# Design review: a minibinder against Kazachstania Slm4

The binder covers a target helix, the loop leading into it, and neighboring strands that present isoleucine and tyrosine side chains. This surface belongs to a Kazachstania protein similar to Saccharomyces cerevisiae Slm4 (YBR077C), a component of the EGO complex.

Target sequence, possibly one domain of the protein: MIHGGYIEDLLHQTLKPITIDSQQLQIQSAVLLSIKNGSVLSYSTNLDLVDITNSNNNETSLKMMTLLCKDKWDENENDDPEPHYIFKFNSFETKIYNYEIENLHACITQIPNSDLLLLLTADPIFPYGLLTLKMKYLLKSCNSLINYKLNSNE

Starting binder, 64 residues: LEKLEIDEEVLKNLFKEYYRRFRRKGGLSKEEARKKAAEKVKKMIEEYTKQLEKEVEKEEEEEQ

Predicted starting complex, target first:
Amino acid sequence: MIHGGYIEDLLHQTLKPITIDSQQLQIQSAVLLSIKNGSVLSYSTNLDLVDITNSNNNETSLKMMTLLCKDKWDENENDDPEPHYIFKFNSFETKIYNYEIENLHACITQIPNSDLLLLLTADPIFPYGLLTLKMKYLLKSCNSLINYKLNSNE
Amino acid sequence: LEKLEIDEEVLKNLFKEYYRRFRRKGGLSKEEARKKAAEKVKKMIEEYTKQLEKEVEKEEEEEQ
């Protein structure tokens, strides 16, 4: 059983900015979602989701971006495009894809042999190579989720 | 804890991304863009590695 607080902490740690020459490079959102239906299982975001004047826009933007990325993932299943990176660790591997969607950089992957997808989004100033690197570290931290299957009746 | 390993493919892609930015948006010469891109990638990897090392140290302290 995966403790929800543990996963949320891993996603939050991924959002920590990297500062170079006084410029902060920061991931906008980190999302764990179902490969079956795209539902958000856990997330961490730097968007202000509690601003009552704009909270619906930020939450809707997170959910909409997640659905767009899930659609791109489903296209990958049909078209089998070359991945931007193949993550290999021990006896498992997974494909990492980078996209520009709605003027954001997006990085998506499946946790190996699981029903789970990981998604990172960032402003275009954030390079794809750094997104890939962040995703590799996040995948290494998700060892307990390898082979994790969602309930078939859900 | 496992030693952080950053493979050559990731480094090449980072370099190409910044080289293109310095050439196209920065207007730098090929030599200047190559130098700036290499320096930027080196700094980025150093800072990210430091951040990861701090996170490992913090987790070890919390386990005590």

All structures and outcomes here come from computation, and none has been measured. Each round makes one or two replacements in the baseline, the best design so far, and is compared with it.

## The second helix, facing target Leu133 and Tyr137

Round 1 changes binder Ile45 to Pro and Leu52 to Val. Ile45 grazes target Leu133, and Leu52 rests against target Tyr137. The predicted hold on the target is far looser, and the variant cannot be placed reliably. Proline may disrupt the helix, and valine shortens a contacting side chain, but their effects cannot be separated.

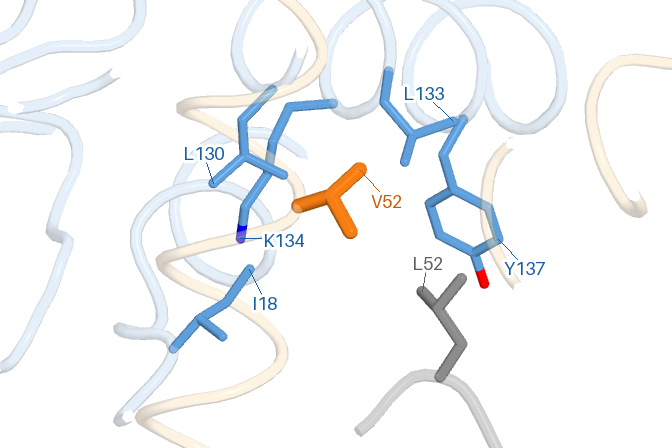
Leu52 to Val, overlaid on the baseline pose near target Leu133 and Tyr137, with the old side chain gray, the new one orange and target residues blue. The close-ups each come from a single predicted structure, whose polar contacts are dashed; the description keeps to bonds found in a majority of the models.

## The first helix and the loop before it

Round 2 changes binder Glu17 to Lys. The glutamate lies against target Pro127 and Tyr128 and hydrogen-bonds to the backbone of Tyr128 and Gly129. The computed verdict is a large loss, with no dependable binding mode. Those target residues begin a helix, where exposed backbone NH groups likely favor a negative acceptor. Lysine is positive and cannot accept such bonds.

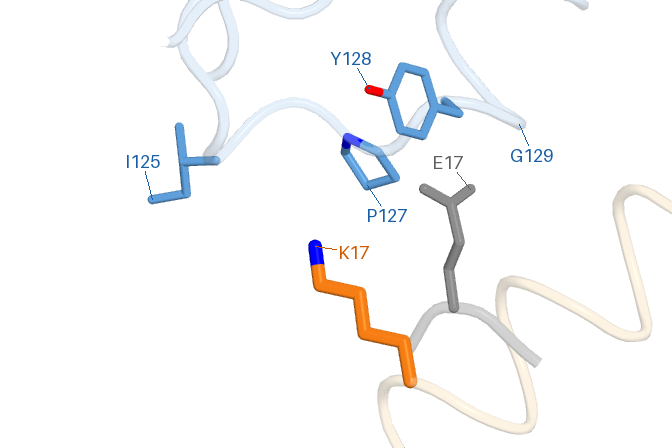
Glu17 to Lys beside target Ile125, Pro127, Tyr128 and Gly129.

Round 3 changes the same backbone-bonding Glu17 to Thr. Incorporating it is predicted to reduce affinity sharply, and the binder's placement becomes uncertain. Threonine is uncharged and probably too short for these bonds, so avoiding a positive charge appears insufficient.

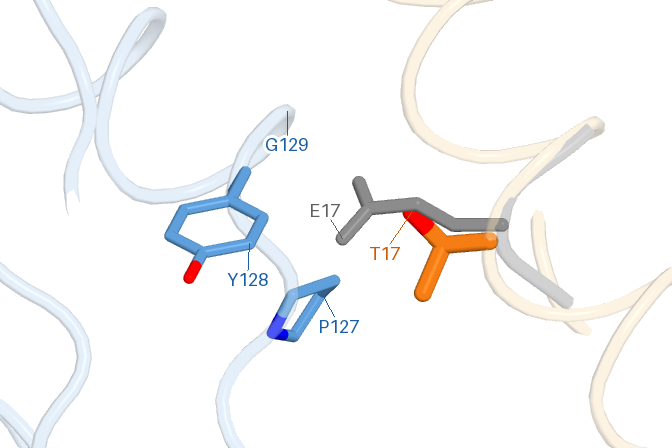
Glu17 to Thr, overlaid on the baseline pose at target Pro127, Tyr128 and Gly129.

Round 4 changes binder Asp7 to Glu and Tyr18 to Arg. Asp7 touches and hydrogen-bonds to target Tyr85 and forms a salt bridge with Lys136, while Tyr18 leans on target Pro127. The variant is expected to lose much of its affinity, and no trustworthy complex emerges. The longer acid may misalign its bonds, or arginine may cover proline less well than an aromatic ring does.

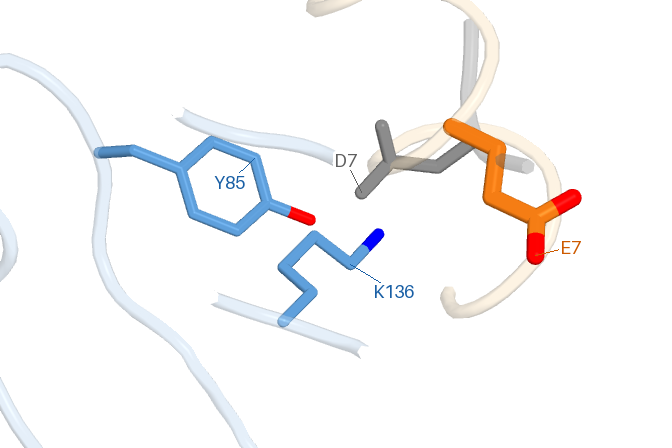
Asp7 to Glu, overlaid on the baseline pose near target Tyr85 and Lys136.

Round 5 changes binder Glu9 to Lys and Val10 to Ile. Both original residues contact target Tyr85. The modelled hold is tighter, and the pair enters the baseline. Lys9 only brushes target Pro83, His84 and Tyr85, whereas Ile10 keeps Tyr85 and also reaches target Thr132 and Leu133. Fuller hydrophobic packing is a plausible reason, though neither replacement is tested alone.

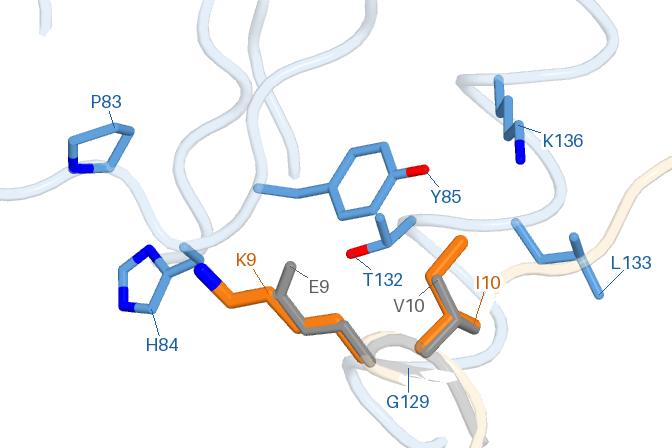
Glu9 to Lys and Val10 to Ile near target His84, Tyr85, Thr132 and Leu133.

## Around target Pro127 and Ile20

Round 6 changes binder Glu17 to Met and Lys40 to Arg. Glu17 bonds to the start of the target helix, while Lys40 touches target Ile20 and pairs with Asp21. The predicted verdict is a heavy loss, with no reliable placement. Arginine preserves the charge, so suspicion falls on methionine's missing carboxylate, although either replacement could contribute.

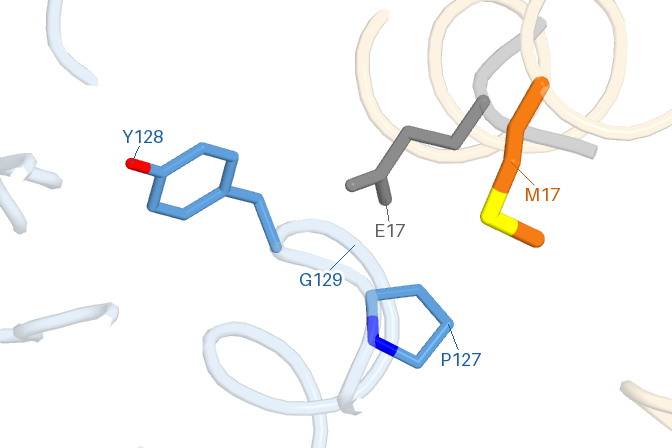
Glu17 to Met beside target Pro127, Tyr128 and Gly129.

Round 7 changes binder Leu14 to Gly. This first-helix leucine sits on target Pro127, Gly129 and Leu130. Incorporating glycine greatly reduces computed affinity and leaves the complex unresolved. Removing the side chain probably uncovers a hydrophobic patch, and glycine may also destabilize the helix.

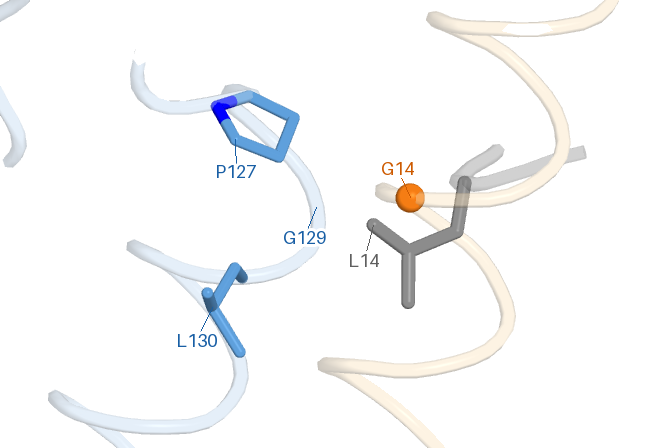
Leu14 to Gly, overlaid on the baseline pose at target Pro127, Gly129 and Leu130.

## The flanks of target Tyr137

Round 8 changes binder Leu4 to Met in the short N-terminal strand, where leucine contacts target Tyr137. The variant is predicted to keep roughly the baseline's affinity, and Leu4 stays. Methionine only skims the ring, suggesting that this contact has some latitude.

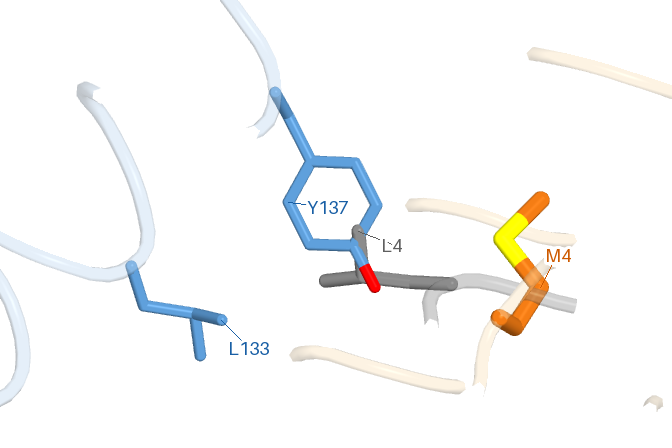
Leu4 to Met near target Leu133 and Tyr137.

Round 9 changes binder Leu52, which meets target Tyr137 from the second helix, to Trp. The predicted hold is far tighter, and Trp52 joins the baseline. Its partner is still Tyr137, which the broad indole probably covers more fully than leucine or valine can. Elsewhere, binder Glu5 gains a backbone hydrogen bond to that tyrosine, Lys43 settles against target Asp21, and binder Glu47 shifts from target Ile18 to Ile20. Binder Arg21 and Lys40 lose their packing with target Ile125 and Ile20, respectively, so the benefit may involve a wider adjustment.

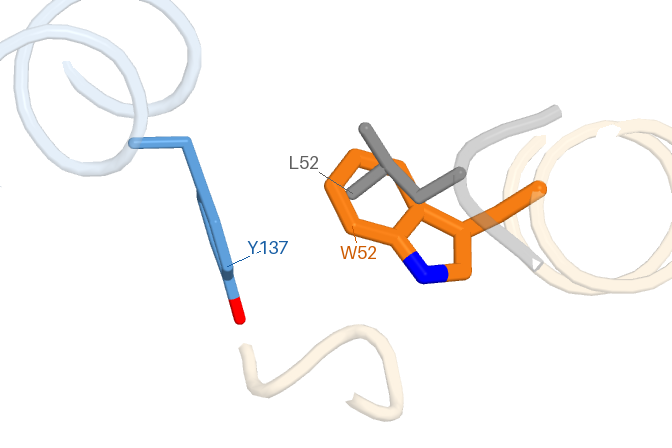
Leu52 to Trp beside target Tyr137.

## The first turn of the target helix

Round 10 changes binder Glu17 to Gln, putting an amide where the acid bonds to the backbone of target Tyr128 and Gly129. The modelled verdict is a large loss. Glutamine keeps the Pro127 contact and the Tyr128 bond, but gives up the Gly129 bond and the packing against Tyr128. Binder Ile10 newly touches target Gly129. Because the side chain's size hardly changes, the likely requirement is a charged group with two acceptor oxygens, which lysine, threonine and methionine also lack.

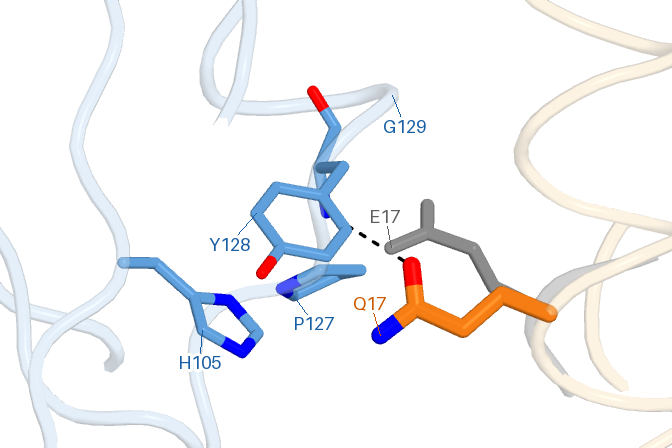
Glu17 to Gln among target His105, Pro127, Tyr128 and Gly129.

Round 11 changes binder Leu14, spanning target Pro127, Gly129 and Leu130, to Val. Incorporating valine is expected to reduce affinity severely. Of those partners only Gly129 remains, and among other shifts, binder Lys3 loses its backbone bond to target Tyr137. Taken with the glycine result, this suggests that the position needs leucine's reach as well as its hydrophobicity.

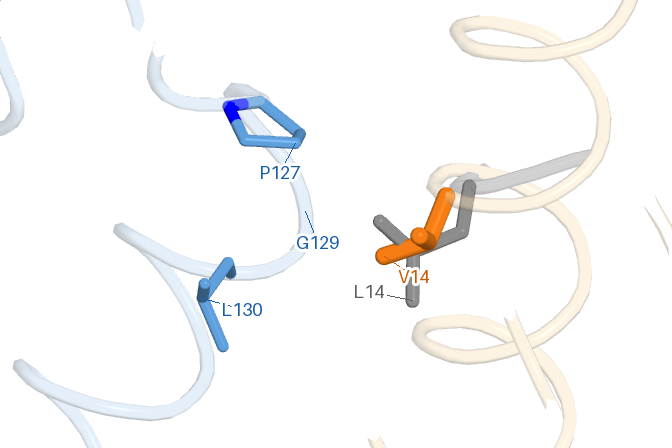
Leu14 to Val facing target Pro127, Gly129 and Leu130.

## The loop beside target Lys136

Round 12 changes binder Glu5 to Asn. Its backbone hydrogen-bonds to target Lys136 and Tyr137. The variant keeps about the same computed affinity, so Glu5 remains. Both bonds survive, presumably because they depend little on the side chain.

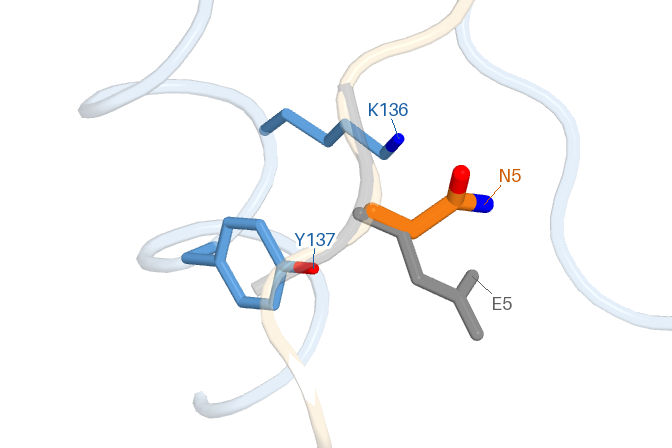
Glu5 to Asn beside target Lys136 and Tyr137.

## The second helix, along target Lys16 to Asp21

Round 13 changes binder Lys43, which touches target Asp21 and forms a salt bridge with it, to Glu. The predicted hold is neither appreciably tighter nor looser, and Lys43 stays. Two negative charges now sit close together, so the contacts do not explain the tolerance.

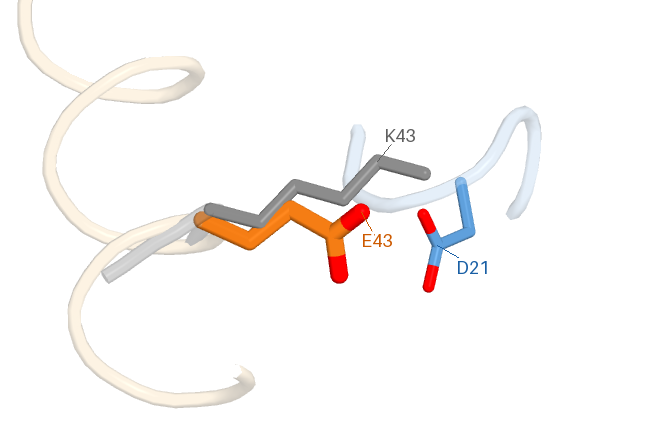
Lys43 to Glu near target Asp21.

Round 14 changes binder Tyr48 to Arg. The tyrosine lies across target Ile18 and Leu133. The computed verdict is a major loss, and no convincing bound arrangement is found. The ring likely bridges hydrophobic side chains on a target strand and helix, a poor setting for arginine's charge.

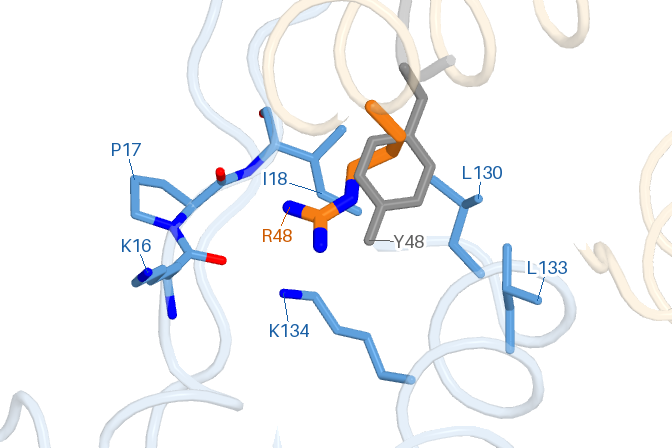
Tyr48 to Arg, overlaid on the baseline pose near target Ile18, Leu130, Leu133 and Lys134.

Round 15 changes binder Glu55, in marginal contact with target Lys16, to Asp. Incorporating it leaves predicted affinity essentially unaltered, and it is not carried forward. Aspartate does form a salt bridge with Lys16, but competition from water may leave such a pair worth little.

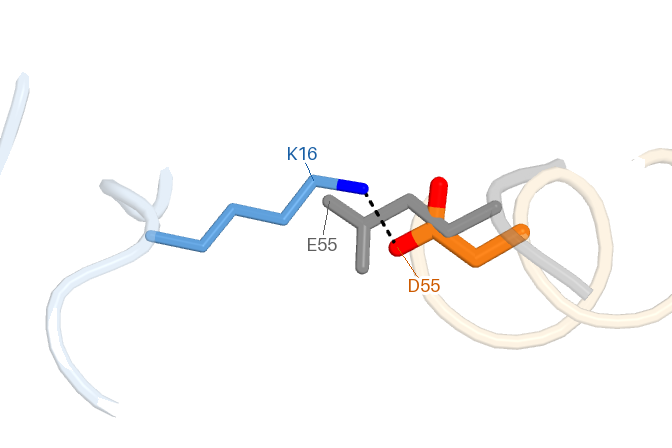
Glu55 to Asp near target Lys16.

## Between target His84 and Thr132

Round 16 changes binder Asn13 to Met. This first-helix asparagine hydrogen-bonds to the backbone of target His84. The variant is predicted to gain affinity and becomes the baseline. Methionine drops that bond and lies against target Gly129 and Thr132. Its flexible nonpolar chain probably fills space above the glycine, outweighing the lost polar contact.

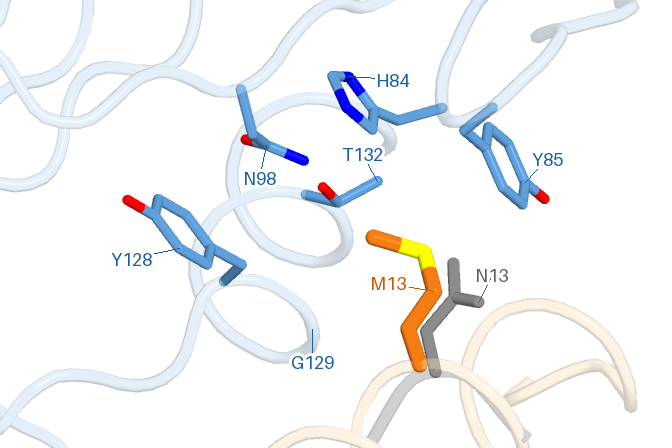
Asn13 to Met among target His84, Tyr85, Gly129 and Thr132.

## The whole interface

The best design carries Glu9 to Lys, Val10 to Ile, Asn13 to Met and Leu52 to Trp. It is predicted to bind far better than the starting design, with a confidently modelled interface.

Final sequence: LEKLEIDEKILKMLFKEYYRRFRRKGGLSKEEARKKAAEKVKKMIEEYTKQWEKEVEKEEEEEQ

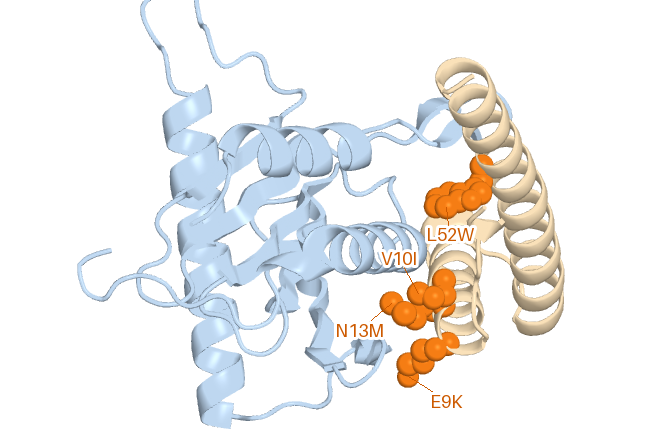
The final complex, with the target pale blue, the binder pale orange and side chains that differ from the start as orange spheres.

The predictions favor a binder with glutamate at position 17, bonded to the backbone of target Tyr128 and Gly129, and with ample hydrophobic packing along that helix. This means leucine at binder position 14, methionine at 13, tyrosine at 48 across target Ile18 and Leu133, and tryptophan at 52 against target Tyr137. Binder Lys9 and Ile10 are favored as a pair. Binder Asp7 and Tyr18 are prudent to keep, though they are only tested together.

The predictions disfavor removing the acid at binder position 17, shortening Leu14, putting arginine at 48 and, less certainly, placing proline in the second helix. They are largely indifferent to the replacements tried at 4, 5, 43 and 55. On this surface, they reward covering more nonpolar area over adjusting the salt bridges to target Lys16 and Asp21.